# Mutating a minibinder against a PPM-type phosphatase domain-containing protein

The target is a PPM-type phosphatase domain-containing protein from *Jeotgalibacillus*.

Target sequence, possibly a single domain: MKKGIKLDILRIPTDFGTVVVYTDGFTDKGSKGKVFAELNGFSAFAVGHHRKRTIIRAITQLHQKLSLSQDFSQ

Starting binder: MSKFKFSIKKSADGNTKTFEFTYGNKTITGTLVKDSDPGVYDAYVRVNNGPIRKFKVYIDNDDDDDDDWLFIALLAIALLLLLAN

Computed backbone of the complex, before any changes:
Amino acid sequence: MKKGIKLDILRIPTDFGTVVVYTDGFTDKGSKGKVFAELNGFSAFAVGHHRKRTIIRAITQLHQKLSLSQDFSQ
Amino acid sequence: MSKFKFSIKKSADGNTKTFEFTYGNKTITGTLVKDSDPGVYDAYVRVNNGPIRKFKVYIDNDDDDDDDWLFIALLAIALLLLLAN
């Protein structure tokens, strides 16, 4: 019996696209889950057992991809 | 790789949260205000002493006042603002 598919979605509309972060899994504390982060054609993906840390990792990866396409390091 | 520091403080009225996020030599600060609609928030954010920008935040996961999702939203906004500046 399949149980505990939990899909959470965060959306933030912006001038150059909508930031979307969504998760699949993390049904119980410590359970495995997947996180997807997307903006303006760029995406990142992370897998882990700690929901918050995995979400941070996915968003950080998305930010790194965006920054490589638009050099912001001063 | 890059070290950052993040904090959230709740107001006494429970409807607002202030935050501070430091990344490199930049500090992102702002206020998150809960809207009357469930899962909707208004974020007022700025980088250092720059102009305040407003963002609508939509969360389709009503885990009540779950600081994890609000923290994630603010982190996403902060990183986005770093790209714009």

All structures and effects on binding described here come from computation, not experiment.

## Step 1: L83Q

Binder L83, on the helix, rests against target H63, L66, S67 and F72. What happens if it becomes glutamine?

The mutation is predicted to be harmless but no better, so the starting sequence remains the working design, the one each step builds on. Q83 loses target F72 but hydrogen-bonds to H63, S67 and Q70, perhaps trading hydrophobic contact for polar bonds of similar worth.

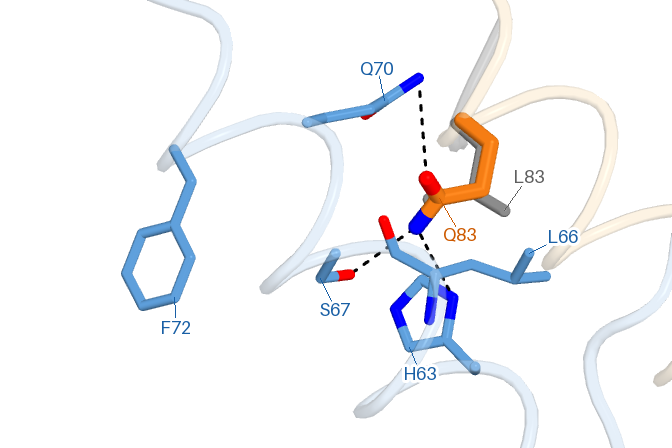
L83Q, with the old side chain in gray, the new in orange, and target H63, L66, S67, Q70 and F72 in blue. In every panel, a dashed line is a polar contact in that particular model; the text counts only contacts that most of the models share.

## Step 2: Y58F+N61D+A73I+L80F

Binder Y58 lies against target R11 and P13, N61 grazes the target, A73 meets target L10, and L80 meets target T14 and F16. How does changing all four play out?

The set is expected to hurt badly and is dropped. No reliable bound structure emerges. Larger side chains at 73 and 80 might crowd the interface, but no single mutation can be blamed.

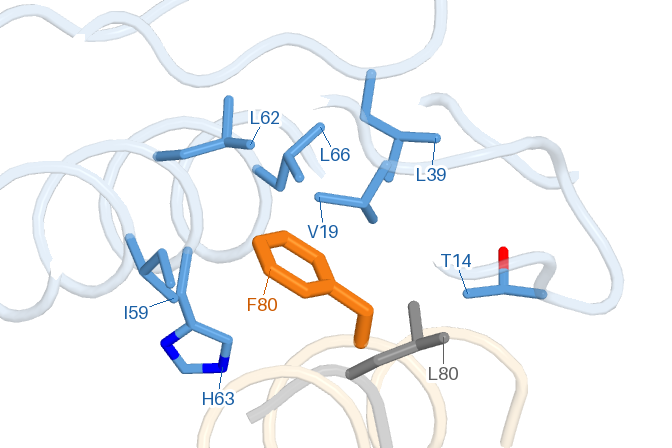
L80F among target T14, V19, L39, I59, L62, H63 and L66.

## Step 3: I72V

Binder I72 touches target I55. Does removing one carbon matter?

Predicted binding hardly moves, and the working design keeps I72. Valine still reaches target I55, which suggests that either branched hydrophobic residue can serve.

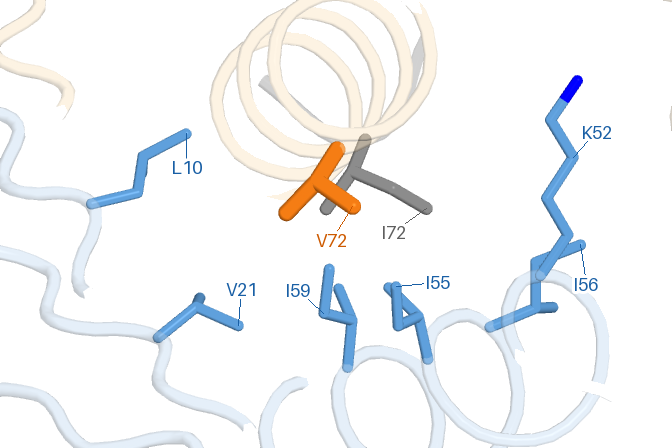
I72V with target L10, V21, K52, I55, I56 and I59.

## Step 4: Y23F

Binder Y23, on the second strand, only brushes target H63. What comes of deleting its hydroxyl?

The mutation is expected neither to help nor to hurt, and is not kept. F23 makes no lasting target contact, so this position is probably peripheral.

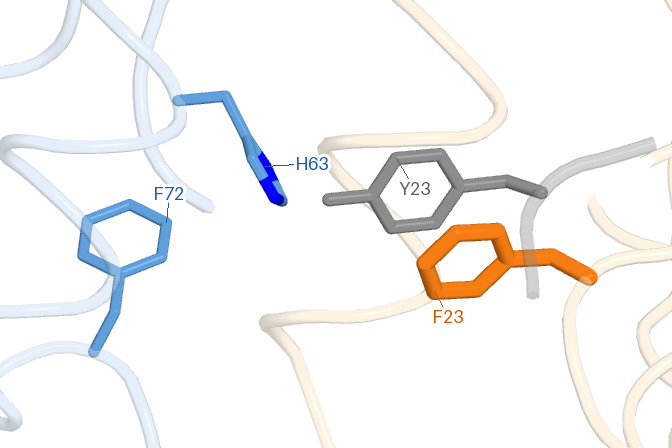
Y23F near target H63 and F72.

## Step 5: F4Q+Y58A+D60A+I77K

Binder Y58 and D60 form backbone hydrogen bonds with target R11 and I9, while binder I77 touches target I12 and F4 skims target I56. What do two alanines, a lysine and a glutamine do here?

Together they are predicted to diminish binding sharply, leave no dependable model of the complex, and are discarded. Losing the ring at 58 and placing a charge beside hydrophobic target I12 are both plausible causes.

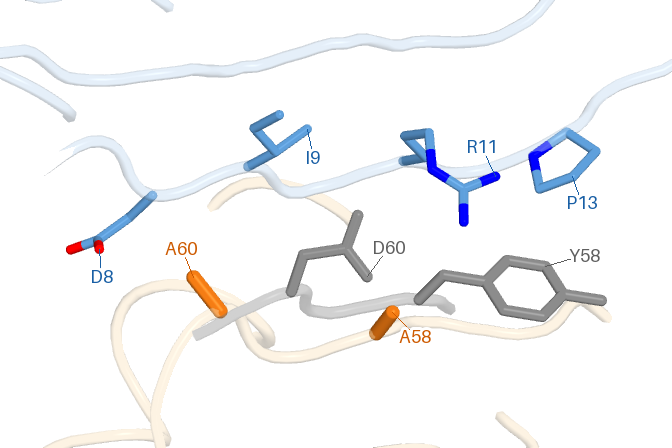
Y58A+D60A laid onto the earlier design's pose, with target D8, I9, R11 and P13.

## Step 6: L75F

Binder L75 leans on I56 of the target helix. How does an aromatic ring fare in its place?

It is expected to enhance affinity, and L75F joins the working design. F75 spans target I56 and I59, probably covering more of this hydrophobic surface. The gain comes despite lost packing between binder D68 and target K52, and between binder L83 and target F72.

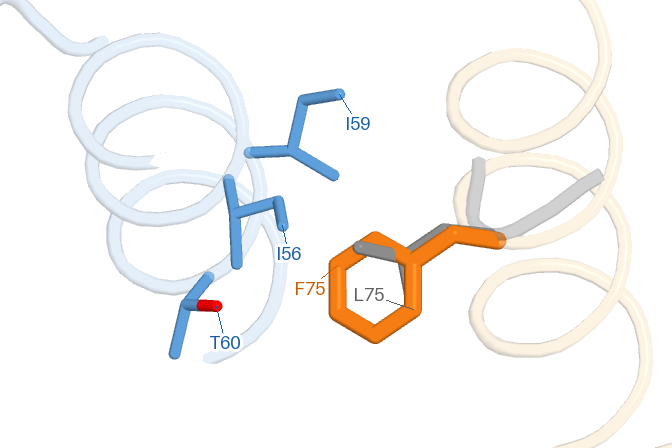
L75F with target I56, I59 and T60.

## Step 7: K56I+Y58A+F75M+L83S

Binder K56 grazes the target strand, and Y58 covers its R11 and P13. Binder F75 meets target I56 and I59, and L83 meets target H63, L66, S67 and Q70. What if all four change?

A steep drop in affinity is predicted, so the working design stands. The variant cannot be placed on the target with confidence. Shrinking three contacting side chains at once may remove too much packing.

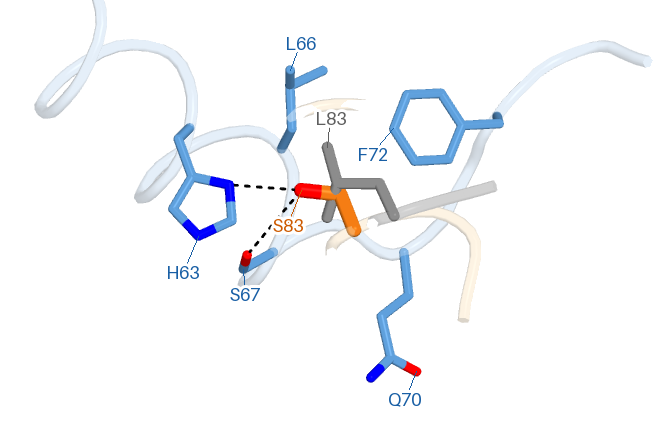
L83S with target H63, L66, S67, Q70 and F72.

## Step 8: Y58D

Binder Y58 pairs its backbone with target R11 and packs against both R11 and P13. What does aspartate alone do?

It is predicted to be very harmful and is rejected. D58 keeps the backbone bond but loses both packing contacts, and neighboring V57 lets go of target I12. An acid beside an arginine looks attractive, yet the ring's broad surface appears to be worth much more.

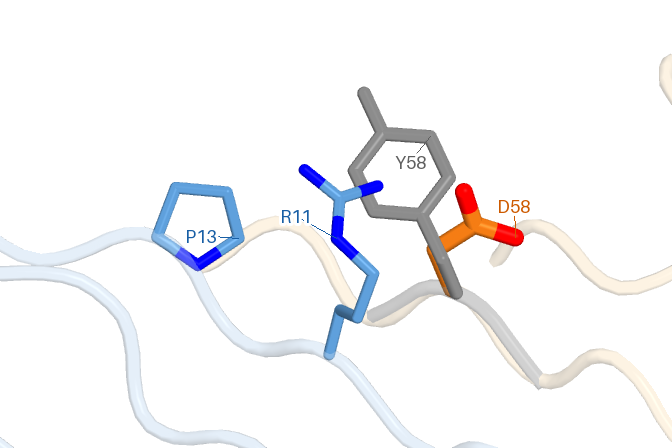
Y58D beside target R11 and P13.

## Step 9: L79T

Binder L79 sits against target H63. How does a smaller, polar threonine compare?

It is expected to reduce affinity, so L79 stays. T79 still touches target H63 and adds a hydrogen bond involving the backbone, while binder D66 gains a salt bridge to target R51. These contacts do not explain the loss, though threonine's poor fit to helices may contribute.

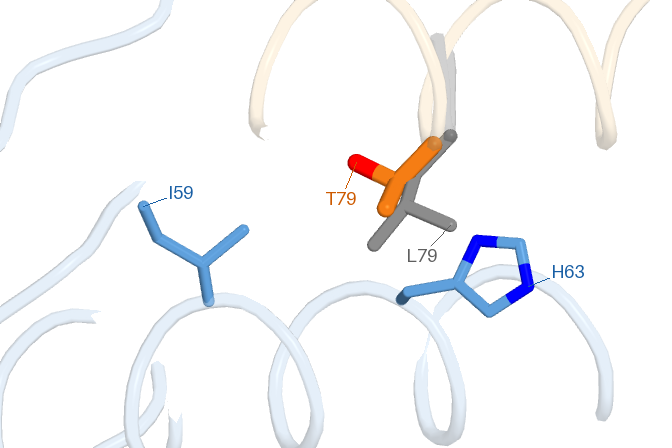
L79T with target I59 and H63.

## Step 10: Y58Q+F71Y+A76I+L83Y

Binder Y58 covers target R11 and P13, F71 meets target K52 and I56, A76 meets target I59, and L83 lies by target H63 and L66. What follows from replacing them together?

The combination is predicted to diminish binding greatly and is set aside. Q58 retains only its backbone bond, Y71 loses steady contact, and Y83 shifts to target F16. These losses seem to outweigh I76 reaching target I12 and a new salt bridge from binder D62 to target K6.

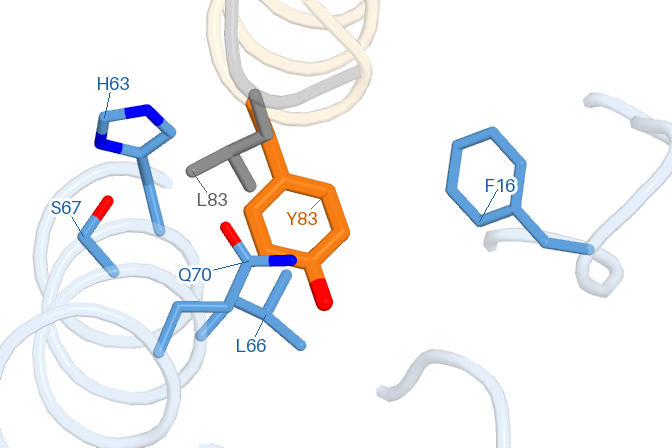
L83Y with target F16, H63, L66, S67 and Q70.

## Step 11: F21L+Y58F+W69L+L74I

Binder W69 touches target D8, L10, T23 and I55, and Y58 touches target R11 and P13. Binder F21 and L74 have no stable target partner. Which way does this set go?

It is predicted to boost binding, and all four mutations enter the working design. F58 preserves the tyrosine's contacts, so the hydroxyl looks dispensable. L69 merely brushes target I9 and R51, while L21 and I74 remain out of contact. The tryptophan is apparently not essential, but the contacts leave the gain unexplained.

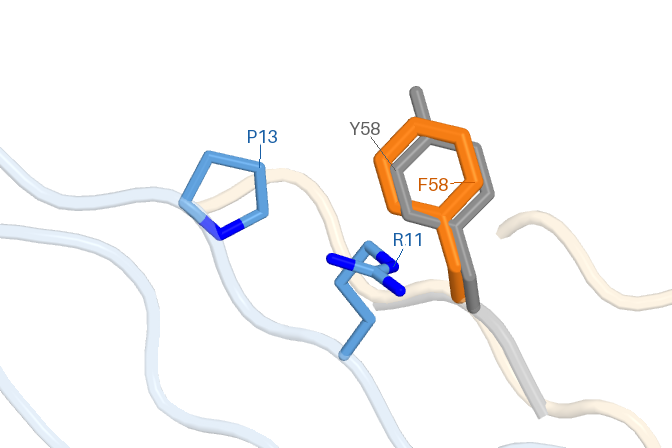
Y58F beside target R11 and P13.

## Step 12: I59V+L69V+F71Y+I72V

Binder I59 and L69 only graze the target, whereas F71 meets target K52 and I56, and I72 meets target I55. What do three valines and a tyrosine bring?

They are expected to hurt severely, and none is kept. Y71 loses target I56, and binder L80 swaps target T14 for V19, although V69 and V72 gain target L10 and I59 respectively. Since I72V alone was neutral earlier, suspicion falls on the others, including F71Y, which is not tested alone.

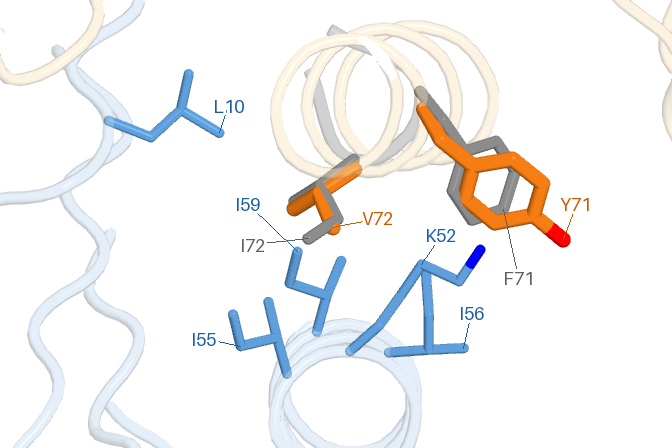
I72V+F71Y with target L10, K52, I55, I56 and I59.

## Step 13: I77R

Binder I77 rests on I12 of the target strand. What is the effect of arginine?

This mutation is predicted to be highly harmful, and I77 is retained. No trustworthy bound arrangement is found. A long, charged side chain is probably costly to bury against target I12, which would also fit the result with lysine in step 5.

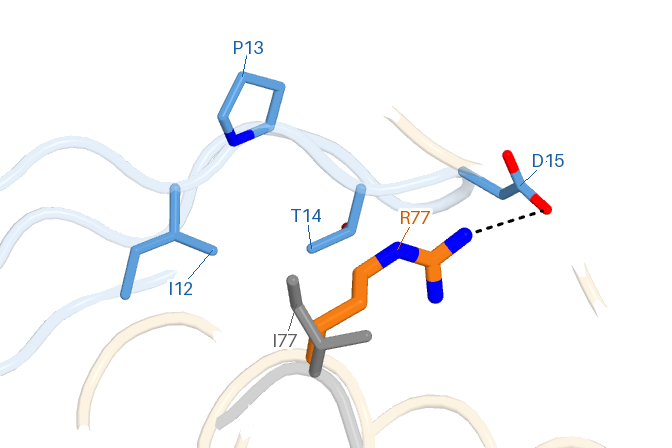
I77R with target I12, P13, T14 and D15.

## Step 14: S2K+S36K+N48D+D63E

These four binder residues lie in loops, none in steady contact with the target. Does changing them make a difference?

The set is expected to help and is carried into the working design. The new side chains make no steady contact either, but binder M1 now settles against target I56 and T60. That contact or the altered charges might account for the gain, though no one mutation can be credited.

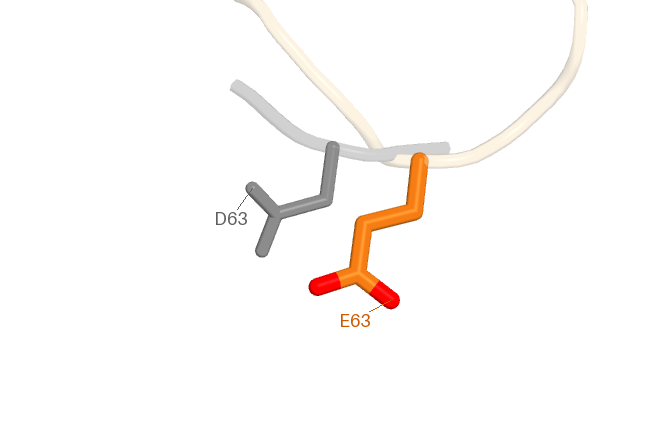
D63E, with no target residue near enough to draw.

## Step 15: A84M

Binder A84, at the end of the helix, touches target F16. What does a longer side chain do?

It is predicted to be harmless, without clear benefit, so alanine stays. M84 touches the same residue while binder L80 loses it, suggesting that contact is redistributed rather than added.

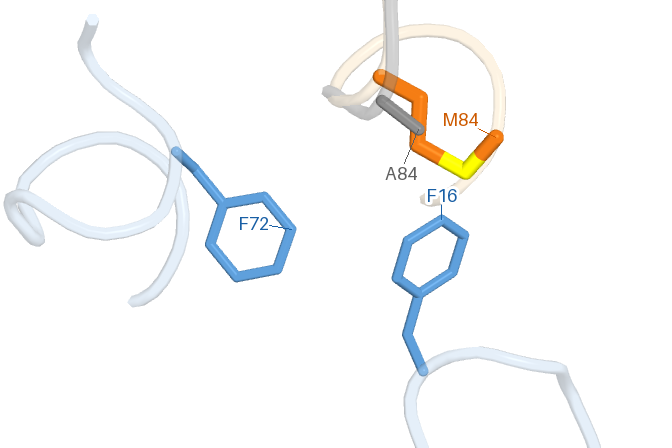
A84M with target F16 and F72.

## Step 16: K56E

Binder K56 skims target R11, I12 and P13. Does reversing its charge matter?

Expected affinity is about the same, and the working design is unchanged. E56 makes the same glancing contacts, probably too loose to profit from the positive charge of target R11.

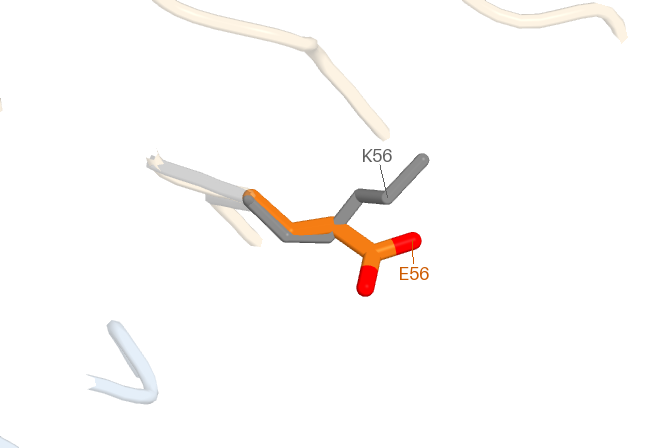
K56E, with no target residue close enough to show.

## Step 17: F58L+D68E+F75H+L80A

Binder F58 covers target R11 and P13, and D68 forms a salt bridge with target K52. Binder F75 meets target I56 and I59, while L80 meets target T14, F16 and F72. How does the design respond when all four change?

The mutations are expected to reduce affinity drastically and are left out. With no credible bound structure the cause is uncertain, but smaller or more polar residues at 58, 75 and 80 could weaken several hydrophobic contacts together.

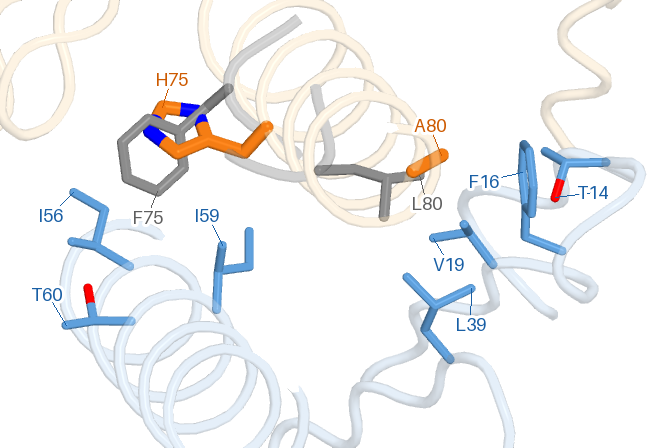
L80A+F75H with target T14, F16, V19, L39, I56, I59 and T60.

## The design with S2K+F21L+S36K+N48D+Y58F+D63E+W69L+L74I+L75F

The best design combines steps 6, 11 and 14. It is predicted to bind far better than the start, and its interface is modelled with confidence.

Final binder: MKKFKFSIKKSADGNTKTFELTYGNKTITGTLVKDKDPGVYDAYVRVDNGPIRKFKVFIDNDEDDDDDLLFIAIFAIALLLLLAN

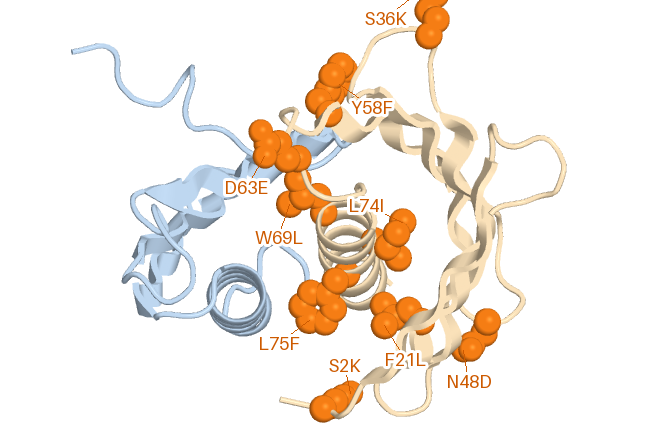
The final complex, with the target pale blue, the binder pale orange and side chains that differ from the start as orange spheres.

## What this target wants from a binder

The predictions favor a binder strand that pairs with target I9 and R11 through the backbones of positions 60 and 58. Position 58 does best with an aromatic ring, tyrosine or phenylalanine, over target R11 and P13.

They also favor a hydrophobic helix face. Binder F71, I72 and F75 cover target I55, I56 and I59, with phenylalanine preferred to leucine at 75. Binder I77 meets target I12, L79 meets target H63, and L80 meets target T14 and F16. At the helix's start, binder D68 pairs with target K52.

The models tolerate binder F23, E56, V72, Q83 and M84 individually, and do not require tryptophan at 69. They argue against losing the ring at 58, a positive charge at 77 and threonine at 79. Tyrosine at 71 and shrinking several helix contacts at once also look risky, though that evidence comes only from combined mutations.